What a mixed greasy and charged surface asks of a small binder

Some protein surfaces are easy to describe and hard to satisfy. This one, on the B12-binding domain-containing protein from Enterococcus sp., has a nonpolar stretch built from Val67, Ile70, Leu101 and Val104, with the broad ring of Tyr68 beside it. Around that lie charges of both signs: Glu45, Glu72, Asp35 and Asp36 are acidic, while Lys49, Lys79 and Arg110 are basic. A binder has to cover the greasy part without stranding the polar groups at its edges.

The binder here is a 71-residue minibinder made of short helices and a very basic C-terminal tail. Every structure and every outcome below is computed, not measured: a structure prediction model scores each mutant's interface, and those scores are compared. Whether any of these proteins really binds is unknown.

Target sequence: MTIFLGGTCNESSWRDELMPMLEDAGFEYFNPVVDDWTPDFIAIENQIKSKQDTIELYVITSQMTGVYSIAEAVQSSNKRPRQTIFCVLEQGFDEGQLRSLRAVSDLISRNGARTHTKLNDIVLGLEAKK
Starting design: SREARIRLAVDLAYNFFSNPDLEEKFAQIGNYSDDEMDEVHRRLDELYEAEARRSGGSSSAAARRRRRRSR

Backbone model:
């Protein structure tokens, strides 16, 4: 089982916070963020996502500049609901933004995927399923 | 059509915080193929590259290519 660390890339620190927590809990992960992006990384990313036991994690933070990760999460939740986790770290968003993000979280949850608003709950949920 | 589905998803994602029909439109994305999602991704990157240029901010092309601005 490998956890795909999708979500906000734009100088967000959530991966730096979560990766040690996953390591301490004994989980393997794939970090798609690289310094020198090339087309080869698209194929590697798709290969990781195509594995039968990959968990697709999408964490959204207020440093987001685009929303492709949200579209990824929705598509993943319909295709592989039990292998999709969507987590919105709400700090820094305004009320209108939170309404939109919560509406998508509700959609993802209704598809059967896990949703959270705290990084620690991601790890607790993964441990409960071990 | 495929083109219409891709344009819908791109418009929805690009206008995410101002879209009044968010839930219904996002539910449709759930059925998109991986190939459709790759095209949505590519088009969103182009839109955000264009937006960055219009805001008067300039960064090196290498830095822009490394960030995957749509995420």
């Amino acid at each position: 089982m490998t956890i795909f660390l999708g979500g906000t890339c734009n100088e967000s620190s959530w991966r730096d916070e979560l990766m040690p927590m996953l390591e301490d809990a004994g989980f393997e992960y794939f970090n798609p963020v690289v310094d020198d992006w090339t087309p080869d990384f698209i194929a590697i990313e798709n290969q990781i996502k195509s594995k039968q036991d990959t968990i697709e994690l999408y964490v959204i933070t207020s440093q987001m500049t685009g929303v492709y990760s949200i579209a990824e999460a929705v598509q993943s939740s319909n295709k592989r609901p039990r292998q999709t986790i969507f987590c919105v770290l709400e700090q820094g968003f305004d009320e209108g933004q939170l309404r939109s993000l919560r509406a998508v979280s509700d959609l993802i949850s209704r598809n059967g995927a896990r949703t959270h608003t705290k990084l620690n709950d991601i790890v607790l949920g993964l441990e409960a399923k071990k | 059509s495929r083109e219409a589905r891709i344009r819908l998803a791109v418009d929805l994602a690009y206008n995410f915080f101002s879209n009044p029909d968010l839930e219904e439109k996002f539910a449709q994305i759930g059925n998109y193929s991986d190939d459709e999602m790759d095209e949505v991704h590519r088009r969103l990157d182009e839109l955000y590259e264009a937006e960055a240029r219009r805001s008067g901010g300039s960064s090196s092309a290498a830095a822009r290519r490394r960030r995957r601005r749509s995420r």

In which direction does G30Q/R68N push binding?

Prediction: Upward, plainly, so both mutations enter the working design. Binder Gly30, in the second helix, offers only a backbone hydrogen bond to target Asn78. Gln30 keeps it, rests against Val74 and Asn78, and adds a hydrogen bond to Asn111. In the tail, Arg68 gives up a salt bridge with target Glu45, while Asn68 still touches Trp37. The new polar reach of Gln30 may help, but the two mutations are not separated.

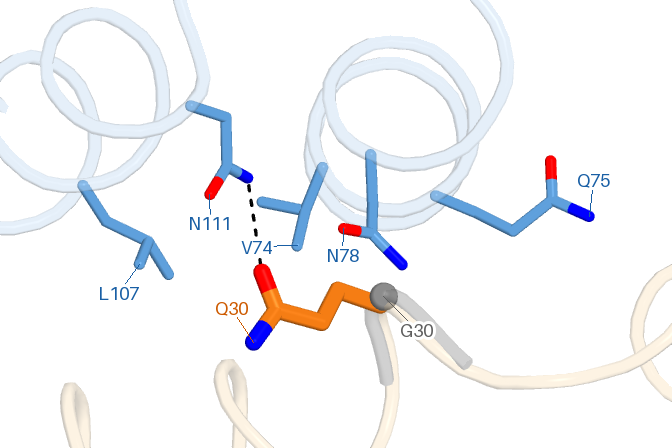
G30Q in close-up, with the old side chain in gray, the new one in orange and target residues Val74, Gln75, Asn78, Leu107 and Asn111 in blue. Only one of the repeated predictions is pictured each time, with dashes for its possible hydrogen bonds; a bond that most other predictions lack is treated as absent in the text.

Does F17W improve binding, or is it a liability?

Prediction: Neither; it's neutral, and the working design keeps Phe17. This residue sits in the loop after the first helix, against target Met64, Phe93, Gln97, Ser100 and Leu101. Trp17 holds all of those except Ser100. One large aromatic ring replaces another, which probably explains why so little changes.

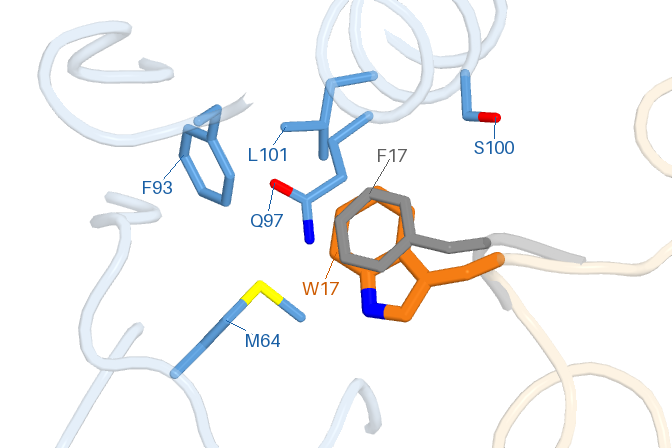
F17W beside target residues Met64, Phe93, Gln97, Ser100 and Leu101.

How is the thermodynamic favourability of binding affected by R69L?

Prediction: It is essentially unaffected, and Arg69 stays. This tail residue holds the target through its backbone, with hydrogen bonds to Thr65 and Gly66. Leu69 keeps both and also touches target Asn10. The side chain appears to matter little here, since the bonds belong to the backbone.

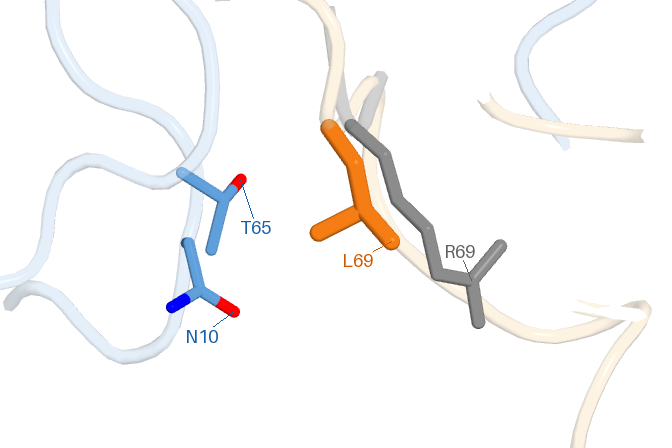
R69L beside target residues Asn10 and Thr65.

Is R65K tolerated without loss of affinity?

Prediction: Yes, tolerated with affinity about unchanged, though the mutation is not adopted. Binder Arg65, in the last helix, lies near target Asp35 and Asp36 with only marginal contact. Lys65 settles against Asp35. Both side chains are positively charged, so either should suit this acidic corner.

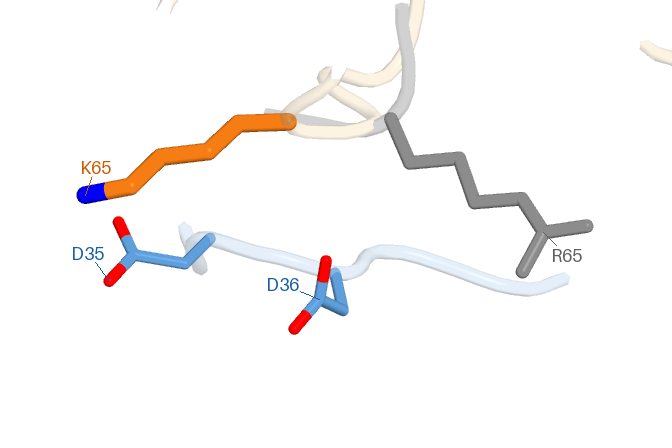
R65K beside target residues Asp35 and Asp36.

In which direction does F26L/N68R push binding?

Prediction: Nowhere much; it stays about put, and the working design retains Phe26 and Asn68. Phe26, in the second helix, covers target Ile70, Ala71, Val74 and Val104. The smaller Leu26 keeps only the two valines. Arg68 loses Asn68's contact with Trp37 and makes just a marginal one with Cys9. Binder Asp34 also drops its salt bridge with target Lys79. Those losses would suggest a penalty, so the contacts don't explain the neutral result.

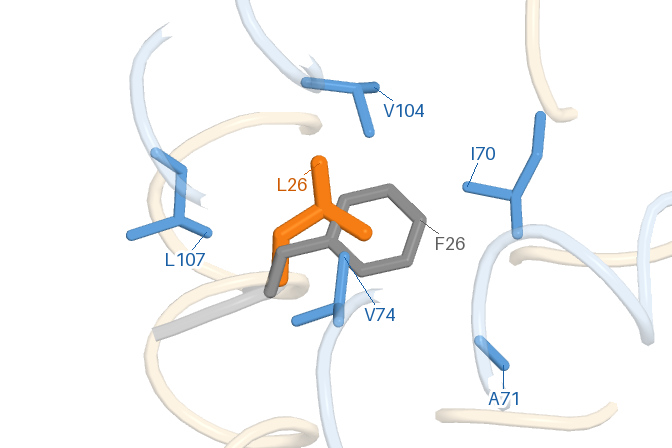
F26L beside target residues Ile70, Ala71, Val74, Val104 and Leu107.

Does R69S improve binding, or is it a liability?

Prediction: Neither; it's roughly neutral, and Arg69 remains in place. Ser69 preserves the backbone hydrogen bonds to target Thr65 and Gly66, just as Leu69 does. A long charged side chain, a greasy one and a small polar one all give about the same result, which fits a position that works through its backbone.

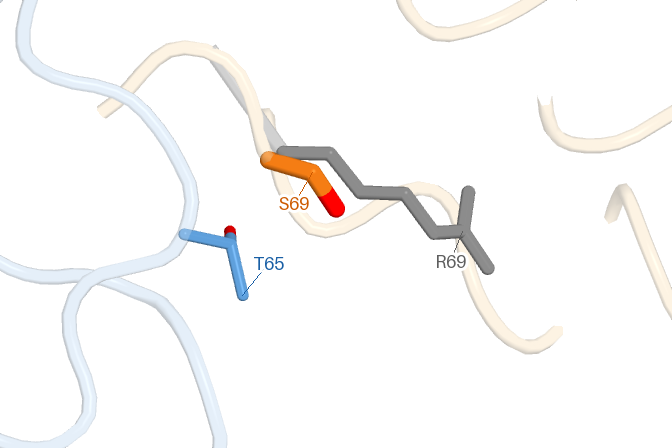
R69S beside target residue Thr65.

How is the thermodynamic favourability of binding affected by M37L/D38G?

Prediction: It goes down, by a large margin, so neither mutation is kept. In the third helix of the working design, Met37 lies on target Tyr68, Ala71 and Gln75, and its backbone hydrogen-bonds to Tyr68. Next to it, Asp38 touches Ile42 and hydrogen-bonds to Asn46. The model cannot settle on a placement for the mutant, so there are no new contacts to read. Gly38 has no side chain to replace Asp38's, but this pair alone cannot show which mutation does the damage.

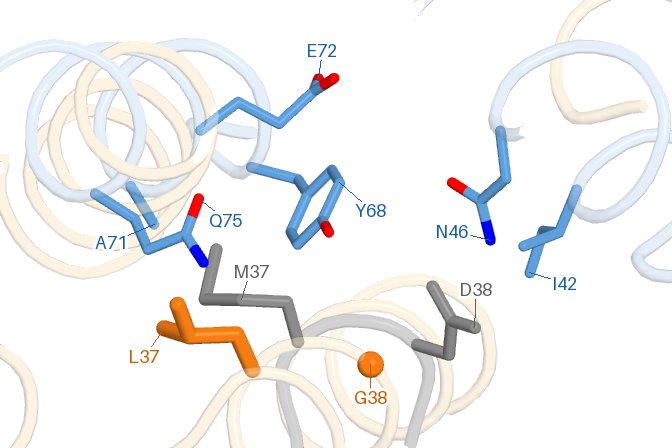
M37L/D38G laid onto the earlier design's pose, with target residues Ile42, Asn46, Tyr68, Ala71, Glu72 and Gln75.

Is H41T tolerated without loss of affinity?

Prediction: No, some affinity is lost, and His41 stays. Also in the third helix, His41 rests on target Trp37, Ile42 and Tyr68. Thr41 touches the same residues and even gains a hydrogen bond to Tyr68. Elsewhere, though, binder Phe17 loses Ser100 and Tyr48 loses its contacts with Thr65. The smaller, non-aromatic side chain may fill the space less well.

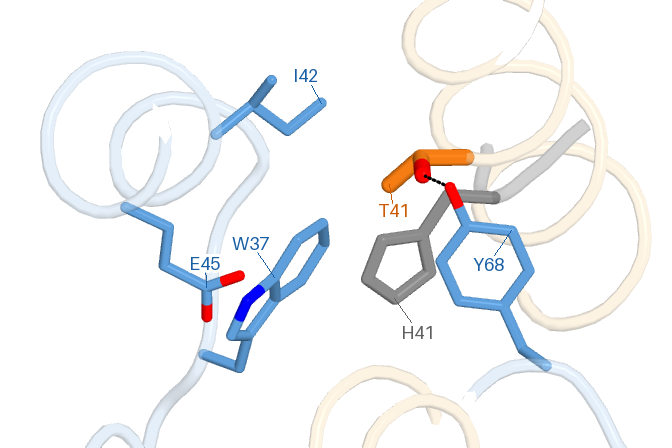
H41T beside target residues Trp37, Ile42, Glu45 and Tyr68.

In which direction does H41A push binding?

Prediction: Downward, and far, so the working design is unchanged. Ala41 is left with a single methyl group where His41 covered target Trp37, Ile42 and Tyr68. The model finds no reliable placement for this mutant. The likely reason is lost bulk: threonine, intermediate in size, costs less than alanine.

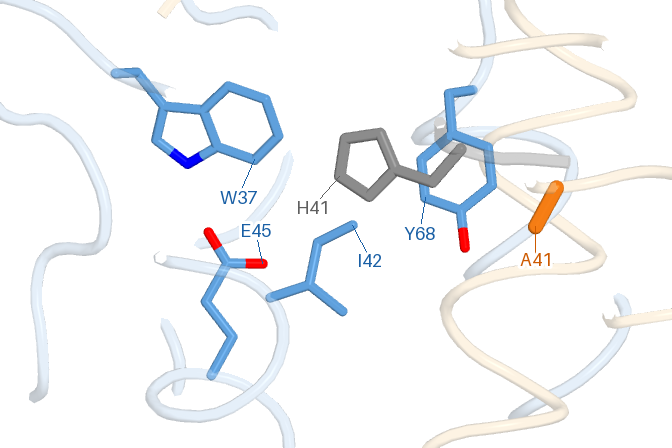
H41A laid onto the earlier design's pose, with target residues Trp37, Ile42, Glu45 and Tyr68.

Does I29L/H41S improve binding, or is it a liability?

Prediction: It's a liability, and a large one; both mutations are dropped. Binder Ile29, in the second helix, sits at the margin of target Ala71 and Gln75, and Leu29 makes firmer contact with Ala71. Ser41 keeps Tyr68 but loses Trp37 and Ile42. Binder Phe16 and Phe17 also lose ground around Ser100 and Val104. Small Ser41 is a plausible culprit given the other mutants at this position, but I29L is never tested alone.

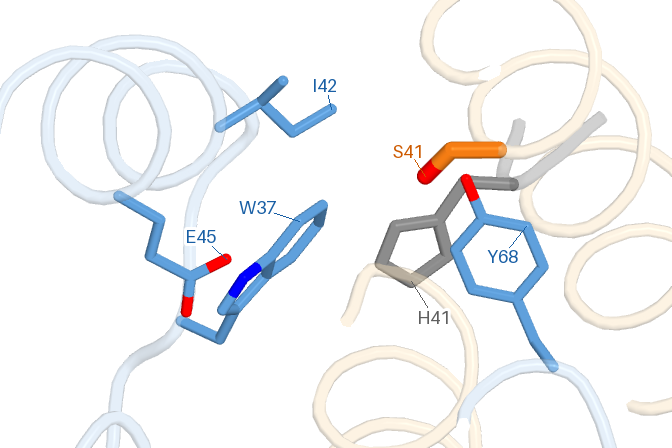
H41S beside target residues Trp37, Ile42, Glu45 and Tyr68.

How is the thermodynamic favourability of binding affected by L22R/E23Q?

Prediction: It goes down sharply, and the working design keeps Leu22 and Glu23. Both begin the second helix: Leu22 rests on target Ser100, and Glu23 forms a salt bridge with Arg110. Arg22 finds no lasting contact, while Gln23 touches Ala103 instead. Glutamine has no charge to pair with Arg110, which may contribute, but the two changes cannot be told apart.

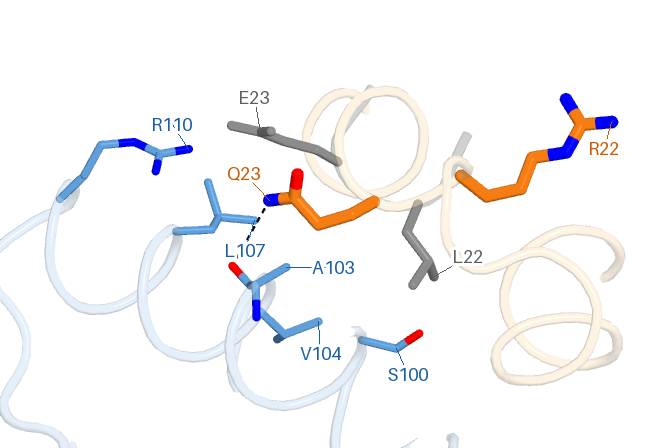
L22R/E23Q beside target residues Ser100, Ala103, Val104, Leu107 and Arg110.

Is M37L tolerated without loss of affinity?

Prediction: No, affinity is lost, and heavily, so Met37 stays. This mutant isolates one half of the earlier M37L/D38G pair and shows that the leucine is enough for a large predicted loss by itself. Again no trustworthy placement emerges. Leucine is nonpolar too, so greasiness alone does not seem to meet the need beside target Tyr68, Ala71 and Gln75; methionine's longer, unbranched shape may matter.

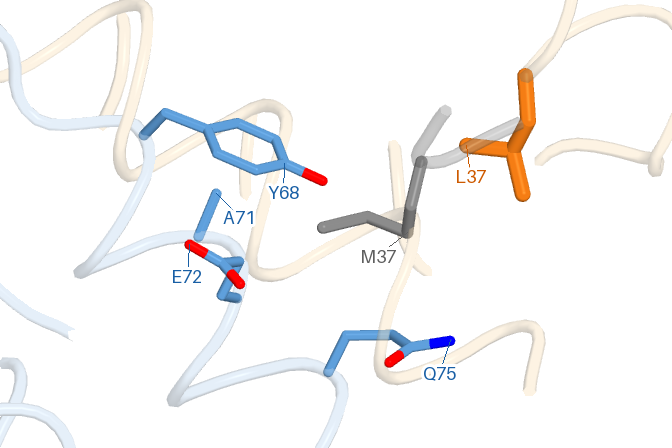
M37L laid onto the earlier design's pose, with target residues Tyr68, Ala71, Glu72 and Gln75.

In which direction does M37H push binding?

Prediction: Downward, by a large margin, and the working design still carries Met37. His37 brings a polar ring to a spot where a flexible, nonpolar chain covered target Tyr68, Ala71 and Gln75. The model gives no dependable pose, so the contacts can't say more. The change in shape and polarity is the likely problem.

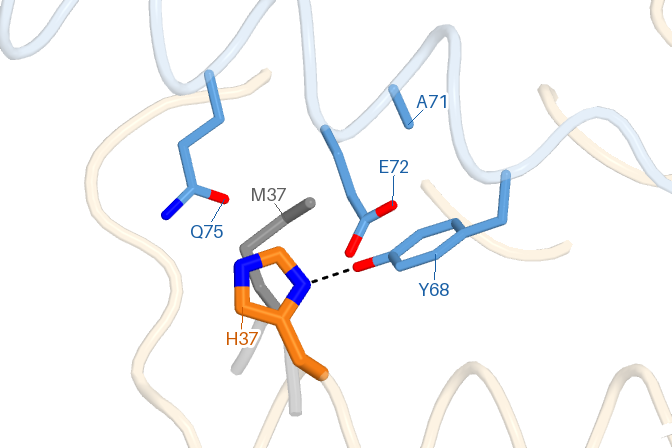
M37H beside target residues Tyr68, Ala71, Glu72 and Gln75.

Does D38Q improve binding, or is it a liability?

Prediction: Neither; it's about neutral, and Asp38 is retained. Gln38 still touches target Ile42 and hydrogen-bonds to Asn46, and now lies against Asn46 as well. Nearby, binder Asp45 loses its contact with Pro39. A polar side chain seems to serve here with or without a negative charge.

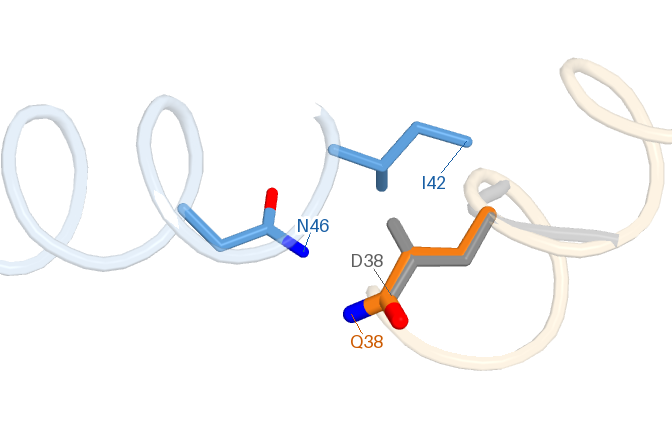
D38Q beside target residues Ile42 and Asn46.

How is the thermodynamic favourability of binding affected by F17R/Q30P?

Prediction: It goes down a long way, and neither mutation is carried forward. Arg17 puts a positive charge where Phe17 covered target Met64, Phe93 and Leu101. Pro30 cannot offer the backbone hydrogen bond that Gln30 makes to Asn78, nor the side chain that reaches Asn111. Either change could hurt; with no confident placement and no separate test, the blame stays shared.

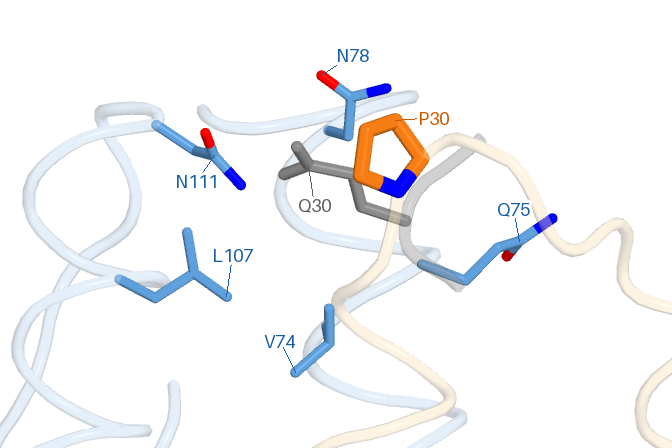
Q30P laid onto the earlier design's pose, with target residues Val74, Gln75, Asn78, Leu107 and Asn111.

Is E23R/Y48F tolerated without loss of affinity?

Prediction: No, much affinity is lost, and Glu23 and Tyr48 both remain. Arg23 replaces the partner of target Arg110 with a like charge, which should repel it. At the far end of the third helix, Phe48 lacks the hydroxyl with which Tyr48 hydrogen-bonds to the backbone of Thr65. The model is unsure of the pose, and the two effects are not separated.

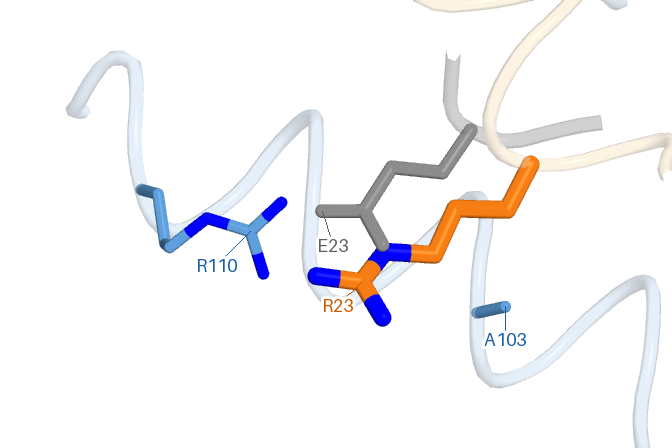
E23R beside target residues Ala103 and Arg110.

In which direction does Y32L push binding?

Prediction: Upward, plainly, and Leu32 joins Gln30 and Asn68 in the working design. Residue 32 lies in the loop between the second and third helices, and its backbone hydrogen bond to target Gln75 survives the change. Elsewhere, binder Ala27 gains Leu107 and Met37 gains Glu72, while Gln30 loses Val74 and Asn31 loses its hydrogen bond to Asn78. That mixed exchange does not clearly explain the gain.

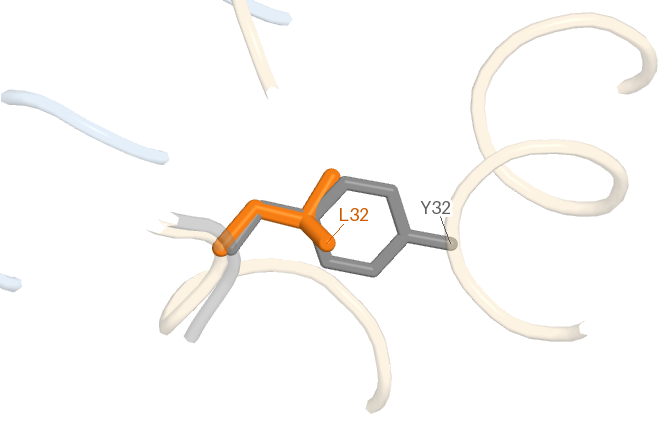
Y32L in close-up, where no target residue is close enough to be drawn.

Does F17D/Q30I improve binding, or is it a liability?

Prediction: It's a liability, and a large one, so the working design stands. Asp17 places a negative charge among target Met64, Phe93 and Leu101, and Ile30 lacks the polar group that lets Gln30 hydrogen-bond to Asn111. A charge in a greasy setting is a likely cost, but the pair does not show how much each mutation contributes, and the pose is uncertain.

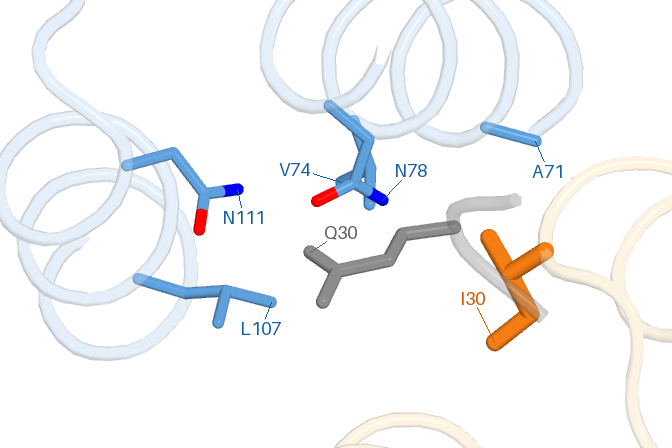
Q30I beside target residues Ala71, Val74, Asn78, Leu107 and Asn111.

The best design overall is therefore the start carrying G30Q, R68N and Y32L, predicted to be far better than the start itself.

Final design: SREARIRLAVDLAYNFFSNPDLEEKFAQIQNLSDDEMDEVHRRLDELYEAEARRSGGSSSAAARRRRNRSR

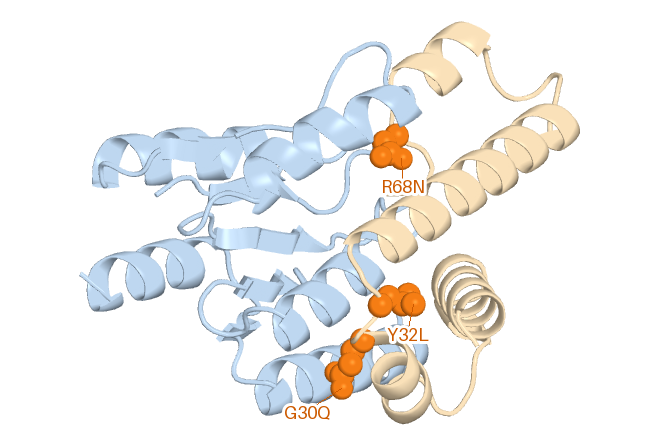
The whole final complex, with the target in pale blue, the binder in pale orange and the side chains that differ from the start as orange spheres.

What does this target want from a binder? The predictions favor a third helix that keeps Met37 on target Tyr68, Ala71 and Gln75, since both leucine and histidine fail there on their own. They also favor His41 over Trp37, Ile42 and Tyr68; smaller side chains do worse, though the serine result came with a second change. Position 38 wants a polar side chain able to reach Asn46, and aspartate and glutamine serve about equally.

At position 17 a large aromatic ring suits the pocket around Met64, Phe93 and Leu101. Charged residues there are best avoided, with the caution that both were tested alongside changes at position 30. Gln30 is worth keeping for its links to Asn78 and Asn111, though it too was never tested alone. Glu23 looks valuable opposite Arg110, again with shared evidence. Leu32 is favored for reasons the contacts leave open.

The tail is more forgiving. Position 69 holds on through its backbone and accepts varied side chains, and position 65 accepts either basic residue near Asp35 and Asp36. The safest reading is to protect the third-helix contacts first, match charge at the rim, and spend variation where the backbone does the holding.